# Shaping a minibinder for a glycolipid transfer protein domain

The target is a glycolipid transfer protein domain-containing protein from Atheliaceae.

Target sequence: MFELLGSPIFGFVHGKIRRDVGFLREHMHAYPEKSSTLEGLIRSAVLKEEPQVLISLQKLIRGQFFTSSSLLKAMHDPHDELYTSFQRGYDEVMAPHHNIFVRTTVAMGLRAIPTRETFFERIADNGSLDGLHGALHKSLHALQIIVRRIQPLLDATGT

Starting binder: MDFSFFFLFIALASTSGSGKLFQEFFKKLQEYVDDGTYDNFLEVLFEVILKILDKPKKKKKKKKK

All the structures and binding outcomes here are computed predictions, and none is a measurement.

## 1. F3I and A11F

We begin in the binder's first helix with F3I and A11F, and predicted binding is essentially unchanged. Neither the start nor this variant settles convincingly on the target, so we have no contacts to interpret. The start remains the working design.

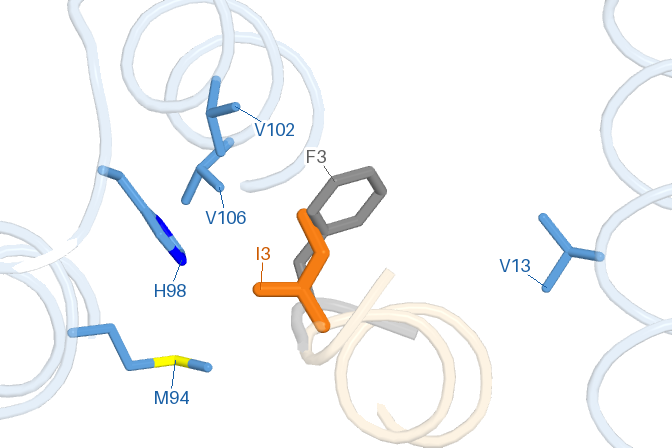
F3I near target V13, M94, H98, V102 and V106, with the old side chain gray, the new one orange and target residues blue. These views use one predicted model apiece and draw its polar contacts as dashes; a bond that most other predictions lack is treated as absent in the text.

## 2. S14R, V33N and P56I

Next come S14R, V33N and P56I, one in each helix. The variant ranks better and becomes the working design, now with a credible binding mode. Binder R14 hydrogen-bonds to the backbone of target A112, N33 rests against target A142 and I145, and I56 meets target F10. Removing proline may also steady the third helix, but we cannot separate the three effects.

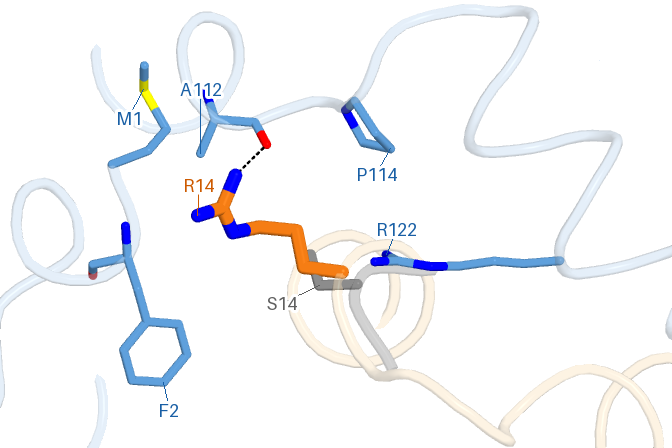
S14R with target F2, A112, P114 and R122.

## 3. F5Y, F9H, F26P and F41I

Replacing four phenylalanines, through F5Y, F9H, F26P and F41I, gives a variant that scores below the working design, so we drop it. It no longer docks reliably. Binder F9 had occupied a largely hydrophobic site formed by target T67, L71, F86 and F119, which probably suits polar histidine poorly. Proline at 26 could also disrupt the second helix.

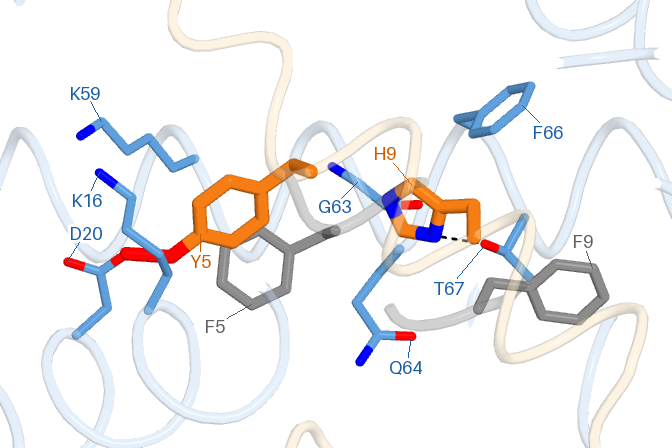
F5Y and F9H with target K16, D20, K59, F66 and T67.

## 4. Q23I, T37Q and I56W

With Q23I, T37Q and I56W, predicted binding stays about level, and the working design stands. Binder position 23 gives up its hydrogen bonds to the backbone of target I123 and A124, while Q37 finds no lasting partner. Tryptophan at 56 leans on target F10 just as isoleucine did, with no evident reward for its bulk.

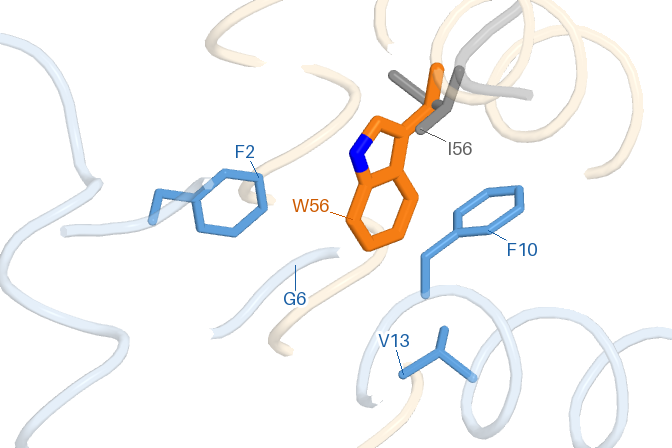
I56W with target F2, G6, F10 and V13.

## 5. F5Y, Q30I and K63E

F5Y returns, this time with Q30I and K63E. Predicted binding is improved, and we carry all three forward. Binder Y5 keeps phenylalanine's contacts with target I17, K59 and L60, so tyrosine alone seems unlikely to explain step 3. Binder I30 adds target K138 to the existing S139 contact. Notice that the gain comes even though position 63 loses its salt bridge to target E3.

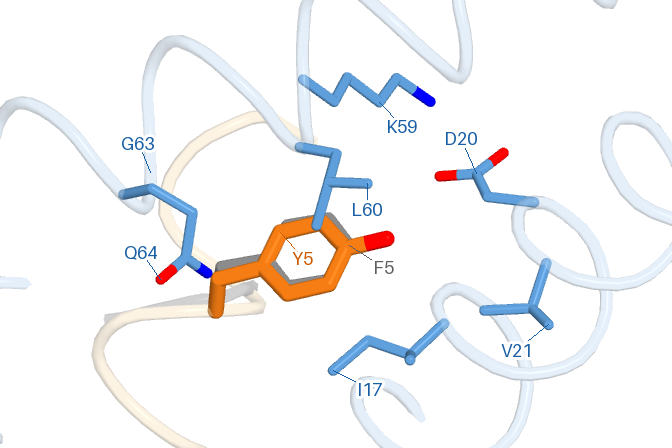
F5Y with target I17, D20, K59 and L60.

## 6. I52S and K65Q

Now take I52S and K65Q. This pair scores above the working design and is kept. Neither position holds a persistent target contact, before or after. Binder I30 does newly reach target A135, but the contacts offer little explanation.

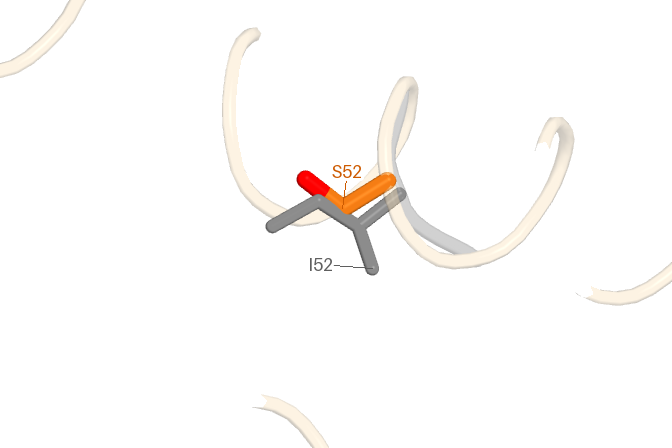
I52S, with no target residue close enough to draw.

## 7. I10V, A11K, F26M and K60M

Together, I10V, A11K, F26M and K60M rank better, and all join the working design. Binder M26 keeps target L136 and S139 and adds A135, while M60 moves from target G6 to S7 and F10. Flexible, nonpolar methionine may mold well to these surfaces. The smaller binder V10 retains target A112 and I113 but lets go of L5 and G109, and K11 lies against target F10 as alanine did.

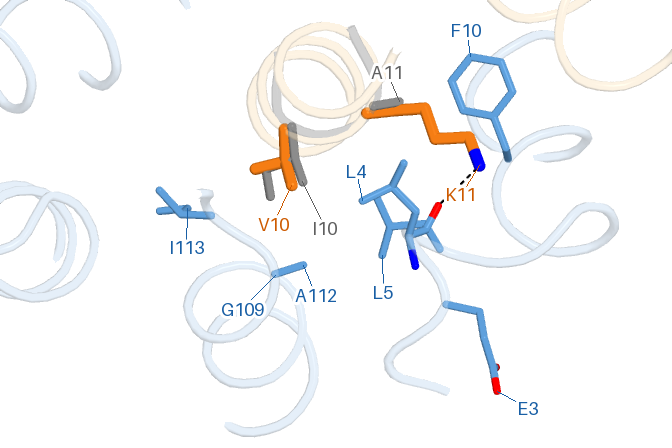
I10V and A11K with target L5, F10, G109, A112 and I113.

## 8. Y32I and K57E

Y32I and K57E improve predicted binding again, so we keep both. The new contacts are faint: binder I32 grazes target I146, and E57 brushes target H14. Elsewhere, binder F6 regains target V106 while other packing is lost, leaving the cause unclear.

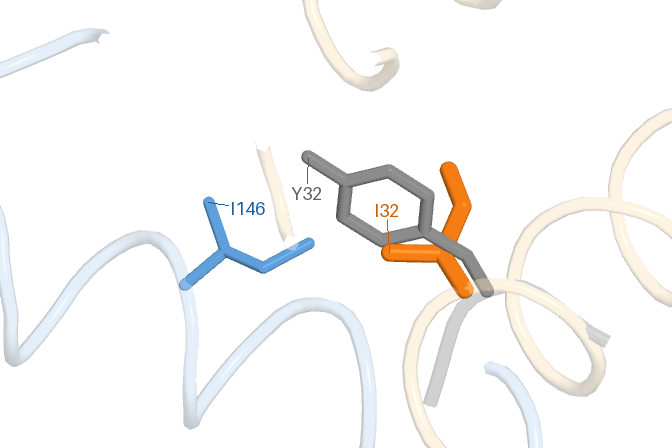
Y32I beside target I146.

## 9. L29S, F41T and L50Y

The combination of L29S, F41T and L50Y ranks far worse and is discarded. Binder L29 and F41 both rested on target L143, with F41 also covering I146. Their small polar replacements hold neither residue, so uncovering this hydrophobic patch is a likely cause. Binder Y50 packs more fully against target R18, V21 and R25, but that does not rescue the variant.

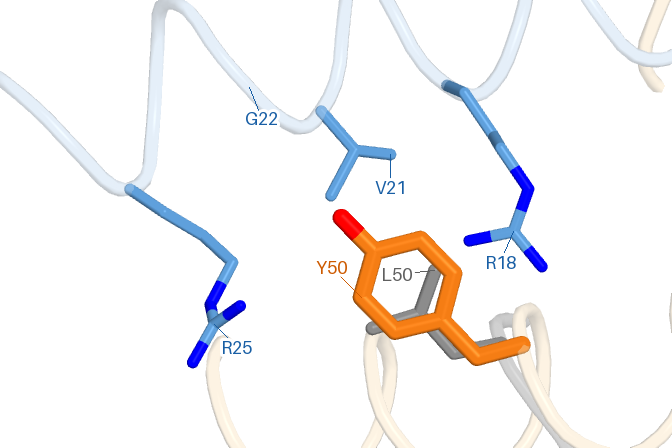
L50Y with target R18, V21, G22 and R25.

## 10. R14E, Q23K and L53Q

Here we try R14E, Q23K and L53Q. Predicted binding is reduced, and we leave them behind. Binder E14 loses arginine's packing on target A112 and P114, and glutamate cannot donate the hydrogen bond to the A112 backbone. K23 keeps its bond to target A124 but not I123. Q53 gains a bond to the backbone of target H14 while surrendering F10, I17 and R18, probably a poor trade.

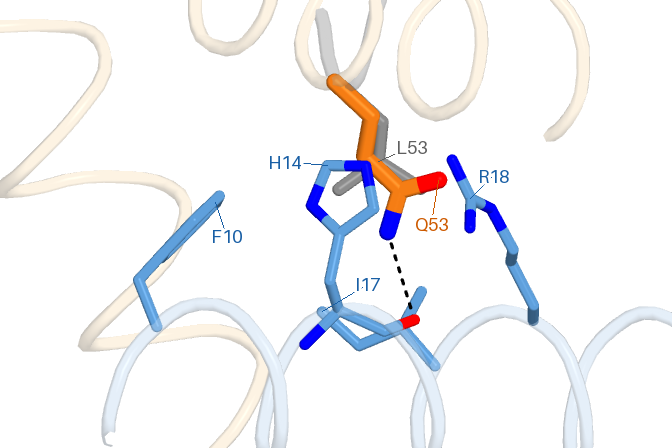
L53Q with target F10, H14, I17 and R18.

## 11. Y5V and M26S

Two substitutions shrink side chains, Y5V and M26S. The result scores below the working design, which stays. Binder V5 still touches target L60 but no longer reaches I17 or K59. S26 hydrogen-bonds to target S139 yet abandons L136. Once more, a new hydrogen bond apparently fails to repay lost nonpolar contact.

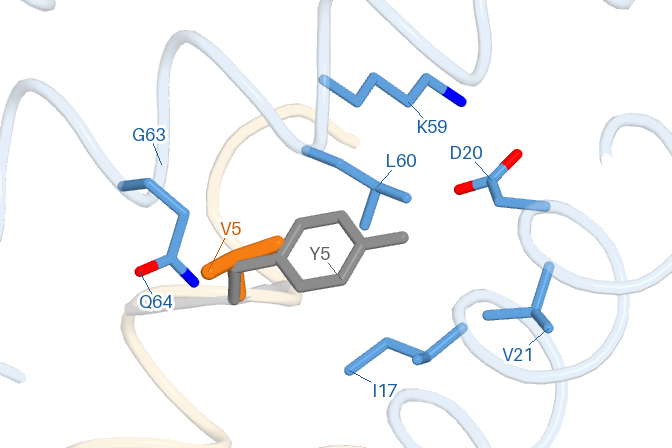
Y5V with target I17, K59, L60 and G63.

## 12. S4V, E43Q, I49L and K59E

With S4V, E43Q, I49L and K59E, the variant ranks better and takes over as the working design. Serine at binder position 4 touched only target I17, whereas valine also reaches F12, V13 and K16, a plausible fit for this mostly hydrophobic surface. Binder L49 settles against target I17 too, while positions 43 and 59 stay clear of the interface. The extra packing may explain the gain, though no substitution is tested alone.

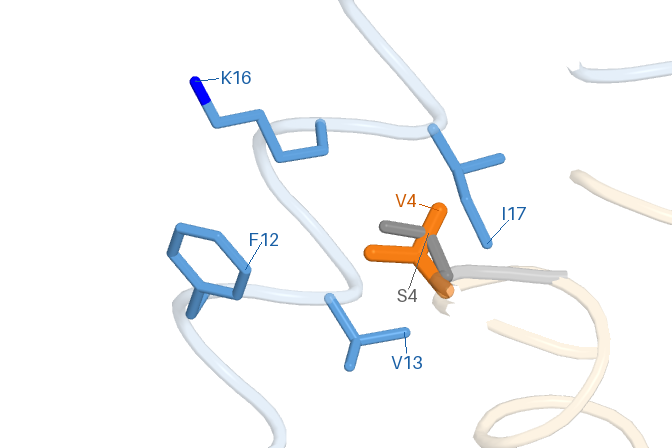
S4V with target F12, V13, K16 and I17.

## 13. K11E, G19K, K20Y and E57N

K11E, G19K, K20Y and E57N score far below the working design and are rejected. Binder K11 had been hydrogen-bonding to the backbone of target L5 and packing on L5 and F10, and glutamate keeps none of this. N57 loses glutamate's hydrogen bond to target H14. These losses may outweigh the salt bridge that binder K19 forms with target D125.

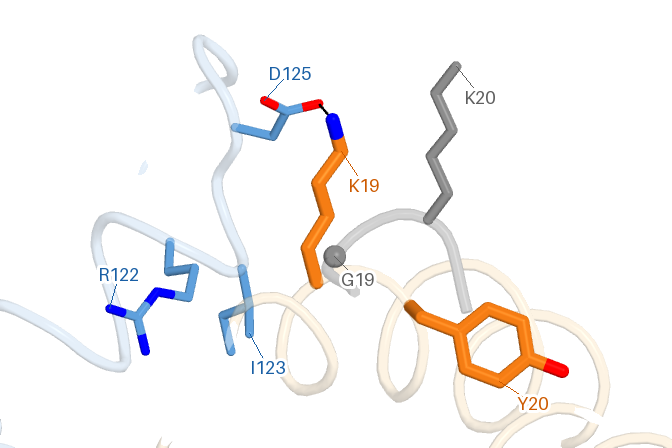
G19K and K20Y with target R122, I123 and D125.

## 14. F3Y, Q23R and F41L

Predicted binding holds roughly steady with F3Y, Q23R and F41L, and we retain the working design. Binder Y3 keeps target V102, T105 and V106 but loses F12. R23 forms a salt bridge with target D125, again without a net gain. L41 covers target L143 and I146 as phenylalanine did, suggesting that this site does not require a ring.

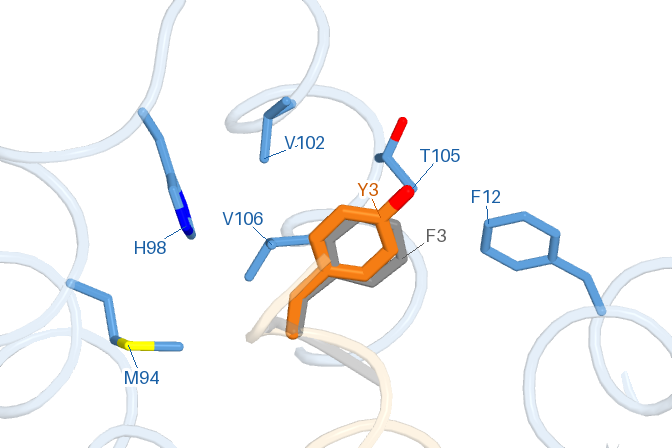
F3Y with target F12, V102, T105 and V106.

## 15. A13R, Y38Q, F41G and F46W

After A13R, Y38Q, F41G and F46W, predicted binding is sharply reduced, so none is kept. No dependable pose remains, and we can reason only from the old contacts. Arginine may crowd target P114 and F119, where binder A13 fitted, and tryptophan may overfill the F46 site by target V21 and L24. Binder Q38 and G41 would both remove aromatic cover from target I146.

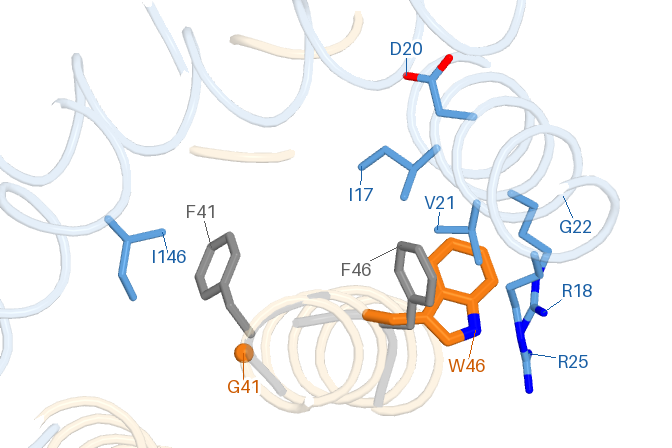
F46W and F41G, with the variant laid onto the earlier design's pose, near target R18, V21, R25 and I146.

## 16. M1L, D39N and I56A

M1L, D39N and I56A rank worse as a group, and the working design is retained. Binder N39 removes a like-charge pairing with target E39, but it also loses the hydrogen bond to the backbone of target L38 and loosens contact with S36 and T37. Binder L1 and A56 keep their partners, target F12 and F10, although alanine offers less surface.

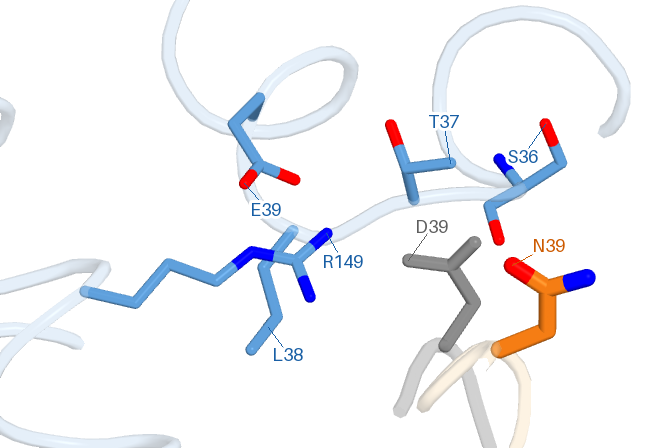
D39N with target S36, T37, L38 and E39.

## What this target wants

The best design comes from step 12. It ranks far better than the start and has a confidently predicted interface.

Final binder: MDFVYFFLFVKLARTSGSGKLFQEFMKKLIEINDDGTYDNFLQVLFEVLLKSLDKIEKEMKKEKQ

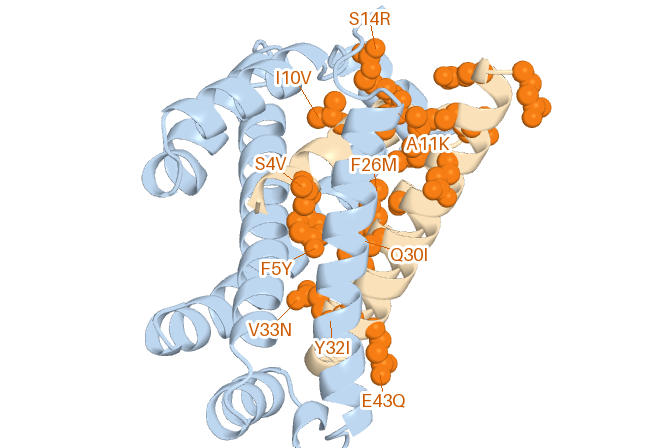
The whole final complex, with the target pale blue, the binder pale orange and side chains that differ from the start as orange spheres.

The predictions favor broad hydrophobic contact across all three binder helices, with the caution that substitutions were always tested in groups. The first helix carries aromatics at 3, 5, 6, 7 and 9, with valine at 4 against target F12, V13 and I17, and a small residue at 13. Further along, binder M26, L29 and I30 cover the target surface from A135 to L143. Phenylalanine or leucine suits position 41, while binder F46, L49 and L53 line the target stretch from F10 to M28.

Among polar contacts, the predictions favor keeping binder K11, R14 and D39 bonded to the target backbone, and E57 bonded to target H14. They disfavor small or polar replacements at binder positions 26, 29, 41 and 53, glutamate at 11 or 14, and trading established packing for a single hydrogen bond or salt bridge.